# Edits to an antibody Fv directed at a cyanobacterial DUF2949 protein

The starting design is an antibody Fv modelled against a largely helical surface of a DUF2949 domain-containing protein from Cyanophyceae. All structures and effects on binding come from computation, and none is measured.

Target: MTTQARLIEYLEQDMGLSKHAIAMAVRQAGALPNLLPIALWQYGLITADQLNQILDWLEALQPSQSLI

Starting design: VH: EVKLLESGGGLVKPGGSLKLSCTASGILFQFRDYSWVRQIPEKRLEWVASIDVESNAYYPDSVAGRFTISRDNVRNILYLQMSSLRSEDTALYYCARGTLLAYWGQGTLVTVSS VL: DIVMTQAAFSNPVTLGTSASISCRSTKSLLLSNGTNSLYWYLQKPGQSPQLLIYQGTNRASGVPNRFSSSGSGTDFTLRISRVEAEDVGVYYCAQKLGSSRTFGGGTKLEIK

Residues are numbered sequentially along each chain. In CDR-H1, heavy-chain L28 and F31 rest against a hydrophobic patch that includes target I38, W41, L51 and L55. Heavy-chain R32 forms salt bridges with target D56 and E59, while CDR-H3 meets the same acids through R97 and T99. Light-chain S61 hydrogen-bonds to the backbone of target A60 and L61.

## Heavy-chain R32L + R97K + L100R

Owing to R32L + R97K + L100R, the complex is predicted to weaken. In the parent sequence, both arginines pair with target E59, R32 also binds D56, and L100 lies against D56. The mutant cannot be placed reliably. Disrupted salt bridges are a plausible cause, although the three edits cannot be separated.

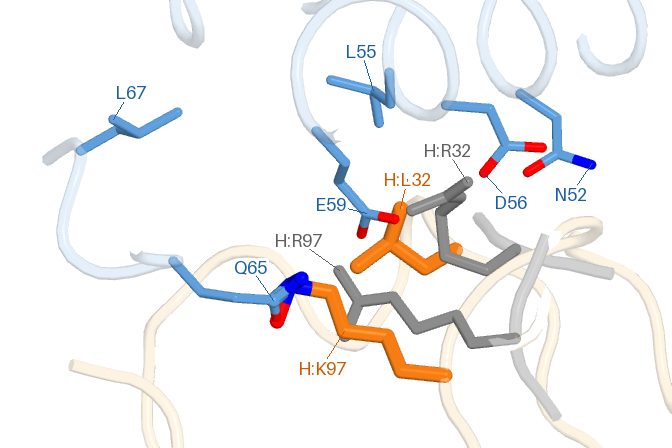
Heavy-chain R32L + R97K near target N52, L55, D56 and E59, with old side chains gray, new ones orange and target residues blue. Only one of the repeated predictions is pictured each time, with dashes for its possible hydrogen bonds; the text goes by what most predictions agree on, which may be fewer bonds.

## Heavy-chain F31R

As a result of F31R, predicted affinity decreases. The parent's phenylalanine sits against target W41 and L51, whereas the mutant finds no dependable binding position. A charged group is probably ill suited to these nonpolar neighbours.

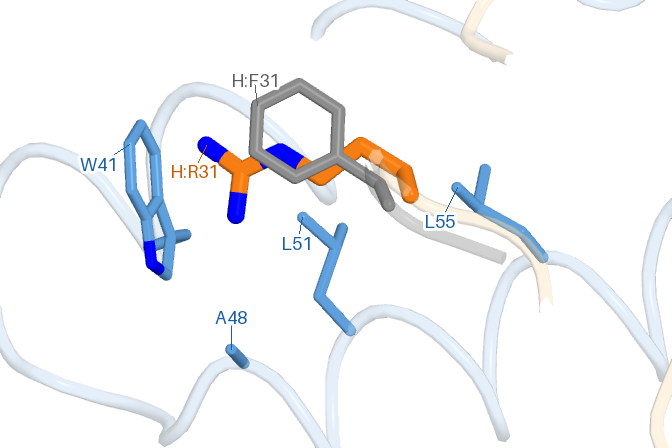
Heavy-chain F31R, laid onto the parent's pose, near target W41, A48, L51 and L55.

## Heavy-chain F31D

The expectation is that F31D weakens binding. Aspartate offers little surface to replace the ring against target W41 and L51, and the mutant's placement is uncertain. Neither sign of charge appears to suit this patch.

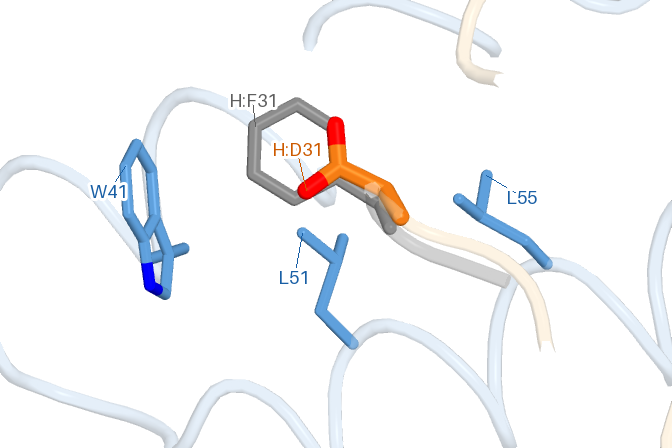
Heavy-chain F31D, laid onto the parent's pose, near target W41, L51 and L55.

## Heavy-chain F31L

With F31L, the modelled complex weakens. Leucine preserves hydrophobicity, yet it too gives no trustworthy arrangement. Together, the three substitutions suggest that target W41 and L51 favor the size and flat face of an aromatic ring.

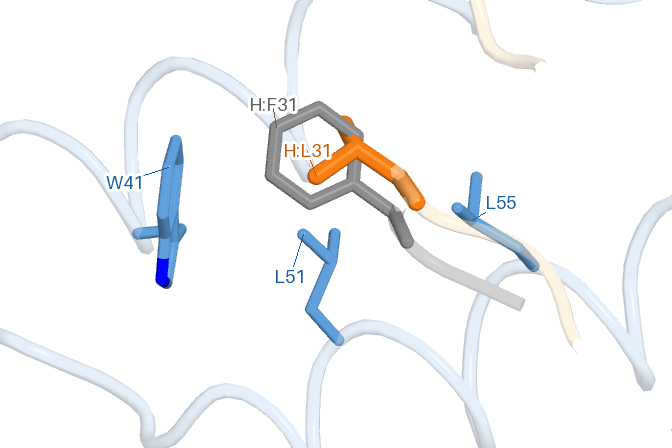
Heavy-chain F31L near target W41, L51 and L55.

## Heavy-chain R32M

R32M lowers predicted affinity. Methionine could mimic the arginine's nonpolar contact with target L55, but not its hydrogen bond to N52 or its salt bridges with D56 and E59. The mutant has no well-defined position, which points to the importance of the charged tip.

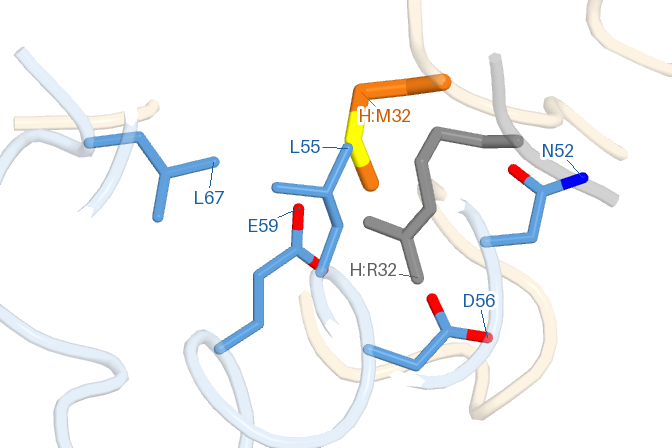
Heavy-chain R32M near target N52, L55, D56 and E59.

## Heavy-chain D33E + light-chain A60Q

The prediction is that D33E + A60Q leaves binding about unchanged. The longer heavy-chain acid loses its hydrogen bond to target N52, while the light-chain glutamine reaches target S64, replacing a faint contact with target A60. Heavy-chain F31 and V53 also withdraw from target L51 and N52, respectively. Gains and losses may cancel, and neither edit is kept.

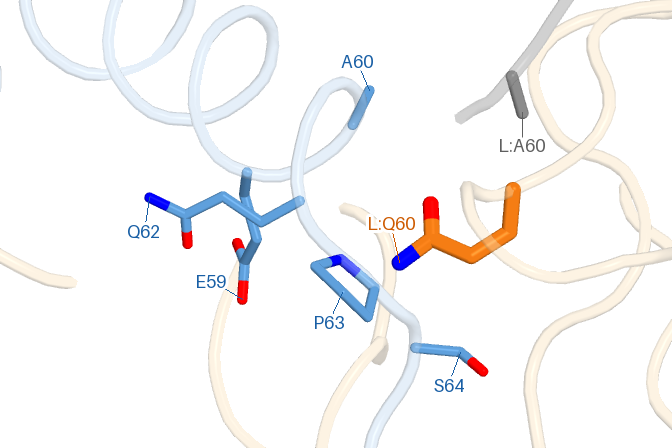
Light-chain A60Q near target A60, Q62, P63 and S64.

## Heavy-chain R32W

Owing to R32W, the computed complex weakens. Tryptophan supplies bulk and a hydrogen-bond donor, but the mutant does not dock convincingly. Like leucine and methionine, it lacks the positive charge that target D56 and E59 appear to require here.

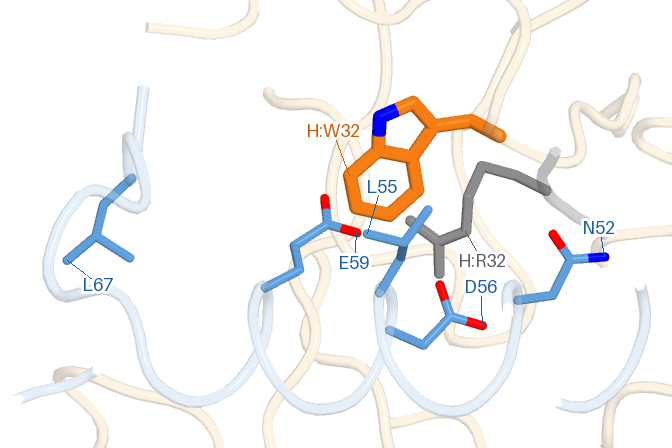
Heavy-chain R32W near target N52, L55, D56 and E59.

## Heavy-chain L28N

As a result of L28N, expected affinity decreases. The parent's leucine nestles among target I38, L55, L67 and I68, and the mutant cannot be positioned with confidence. Asparagine is similar in size, so its polarity is the likely problem.

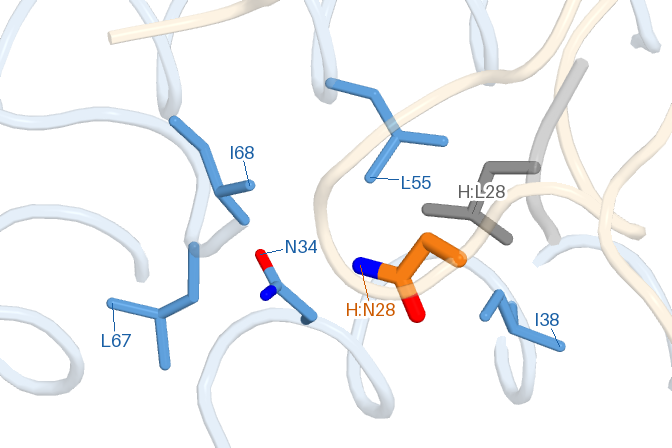
Heavy-chain L28N near target I38, L55, L67 and I68.

## Heavy-chain G98R

G98R is predicted to weaken binding. The glycine only grazes target D56, and although arginine would complement that acid, no reliable complex emerges. The contacts do not explain this; CDR-H3 may need glycine's small size or flexibility.

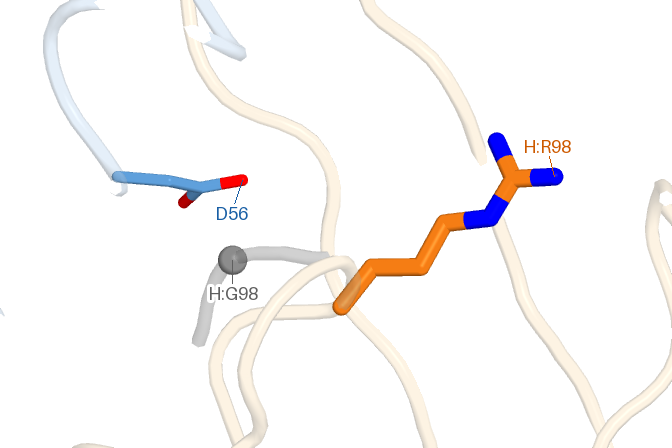
Heavy-chain G98R, laid onto the parent's pose, near target D56.

## Heavy-chain A102I

Owing to A102I, the modelled complex strengthens. Alanine makes no consistent contact, whereas isoleucine extends from CDR-H3 to target D56 and E59, probably covering their nonpolar portions. This seems to outweigh the contacts lost between heavy-chain F31 and target L51, and between heavy-chain V53 and target N52. The mutant becomes the parent sequence.

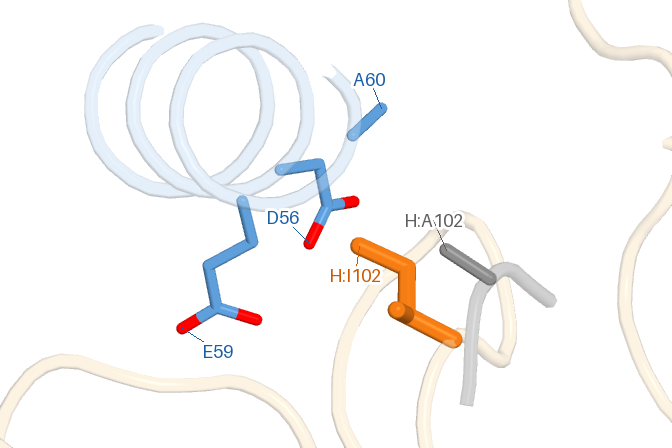
Heavy-chain A102I near target D56, E59 and A60.

## Heavy-chain D33K

As a result of D33K, predicted affinity increases. In the current parent, aspartate engages target N52 through both side chain and backbone; lysine retains only the backbone hydrogen bond. The contacts therefore do not account for the gain. Charge may, since the target surface is acidic and the earlier glutamate mutant brought no benefit. D33K is carried forward.

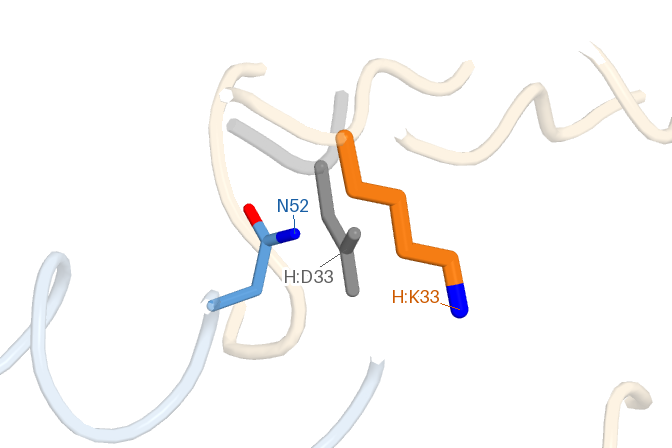
Heavy-chain D33K near target N52.

## Heavy-chain V53W

The expectation is that V53W weakens binding. In this parent, the CDR-H2 valine touches target W41, A48 and L51, while tryptophan keeps only W41 and A48. Heavy-chain R32 and Y103 gain hydrogen bonds to the target's N52 backbone and Q62, respectively, but these do not compensate. The ring may be too large to seat well, and valine stays.

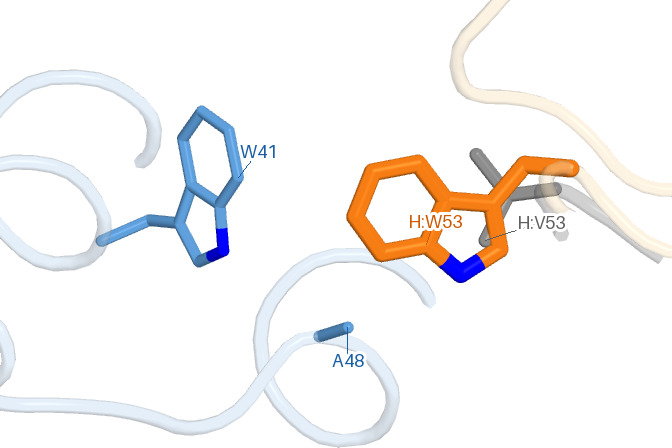
Heavy-chain V53W near target W41 and A48, with the parent laid onto the new pose.

## Heavy-chain Y103V + light-chain A60M + S61T

With Y103V + A60M + S61T, the complex is predicted to weaken. Heavy-chain valine largely gives up the tyrosine's contact with target E59, and heavy-chain R32 loses its hydrogen bond to target N52. In the light chain, methionine gains contact with target A60, while threonine touches more of the adjoining loop but loses the bond to the target's Q62 backbone. No single edit can be blamed, and none is retained.

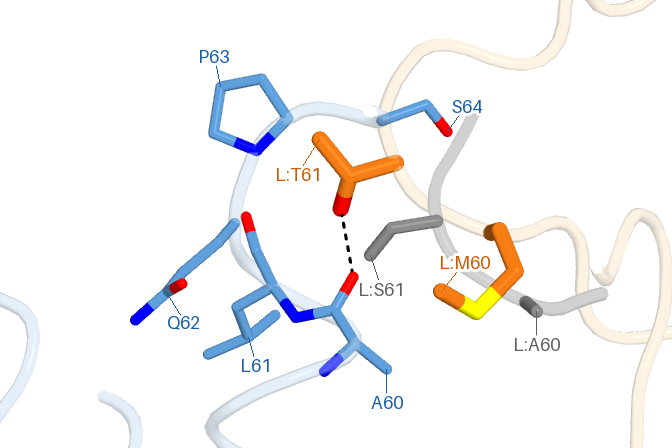
Light-chain S61T + A60M near target A60, L61, Q62, P63 and S64.

## Heavy-chain I27Q + light-chain Y54V

I27Q + Y54V raises computed affinity. Heavy-chain glutamine lies against target L67, where isoleucine now only brushes N34. In the light-chain framework, valine meets target L61, replacing the tyrosine's marginal contact with W57.

The Fv also shifts. Heavy-chain R32 gains a bond to the target's N52 backbone and heavy-chain I102 reaches target A60, although light-chain S61 loses its bond to the target's L61 backbone and heavy-chain D52 approaches the like-charged target D49. The benefit may come from this reseating as a whole, and both edits enter the parent sequence.

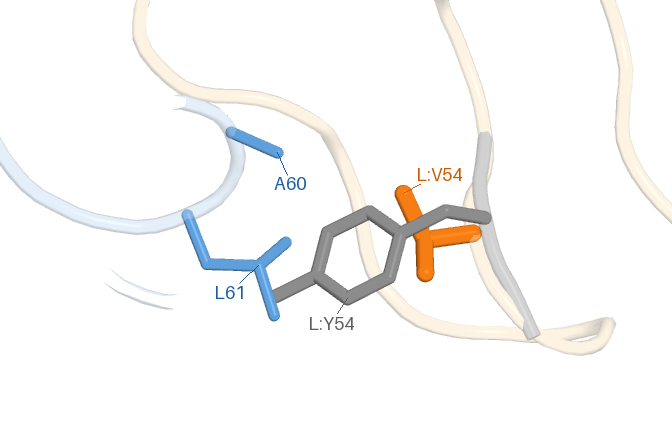
Light-chain Y54V near target A60 and L61, with the parent laid onto the new pose.

## Heavy-chain V53S + L100Y + light-chain T35S

The prediction is that V53S + L100Y + T35S strengthens binding. Heavy-chain tyrosine preserves the leucine's contact with target D56 and extends to A60. Heavy-chain S53 draws back from target A48, and heavy-chain D52 no longer lies close to target D49. Light-chain position 35 makes no lasting contact in either form. Broader coverage and reduced repulsion could both contribute, and all three edits are kept.

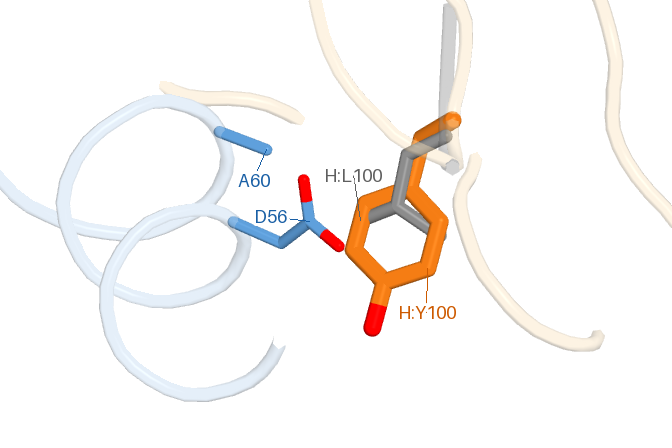
Heavy-chain L100Y near target D56 and A60.

## Heavy-chain I102L + light-chain S61R

Owing to I102L + S61R, the modelled complex stays about as stable as before. Light-chain arginine keeps the serine's bonds to the target backbone, adds one at E59, and lies along Q62, P63 and S64. However, heavy-chain leucine gives up target D56, and heavy-chain Y103 loses target E59. These changes appear to offset each other, so the parent sequence stands.

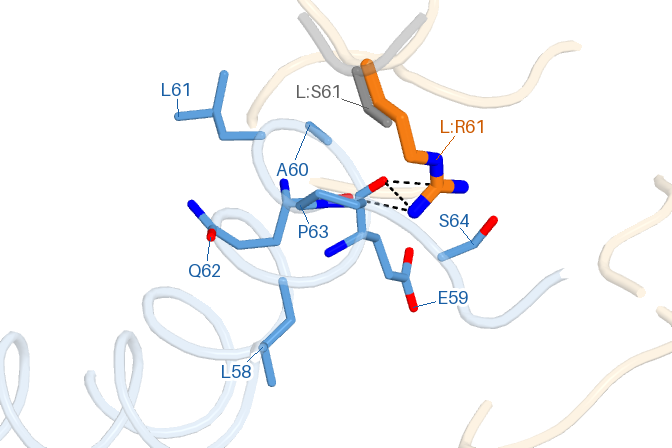
Light-chain S61R near target E59, A60, Q62, P63 and S64.

## The resulting design and what the target favors

The best design carries heavy-chain I27Q + D33K + V53S + L100Y + A102I and light-chain T35S + Y54V. It is predicted to bind far better than the starting design, with a confidently modelled interface.

Final design: VH: EVKLLESGGGLVKPGGSLKLSCTASGQLFQFRKYSWVRQIPEKRLEWVASIDSESNAYYPDSVAGRFTISRDNVRNILYLQMSSLRSEDTALYYCARGTYLIYWGQGTLVTVSS VL: DIVMTQAAFSNPVTLGTSASISCRSTKSLLLSNGSNSLYWYLQKPGQSPQLLIVQGTNRASGVPNRFSSSGSGTDFTLRISRVEAEDVGVYYCAQKLGSSRTFGGGTKLEIK

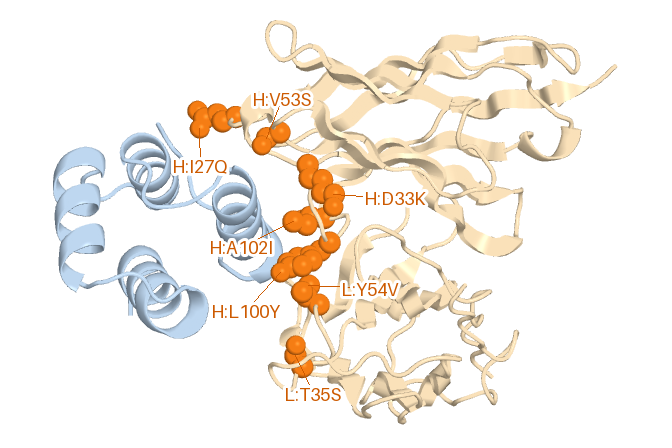
The whole final complex, with the target pale blue, the binder pale orange and side chains that differ from the start as orange spheres.

The predictions favor a binder that serves two neighbouring surfaces. The hydrophobic patch at target I38, W41, L51 and L55 calls for a nonpolar residue at heavy-chain 28 and an aromatic ring at 31. The polar face at target N52, D56 and E59 favors arginine at heavy-chain 32, supported by R97 and the hydrogen bonds of T99, with lysine preferred to an acid at 33.

Around this core, the models favor isoleucine at heavy-chain 102 against target D56, E59 and A60. Heavy-chain Y100 and Y103 and light-chain V54 extend the contact, though their individual contributions are not isolated, and light-chain S61 holds the target backbone at A60 and Q62. The predictions argue against polar or charged residues in the hydrophobic patch, a neutral residue at heavy-chain 32, and bulky replacements at heavy-chain 53 or 98.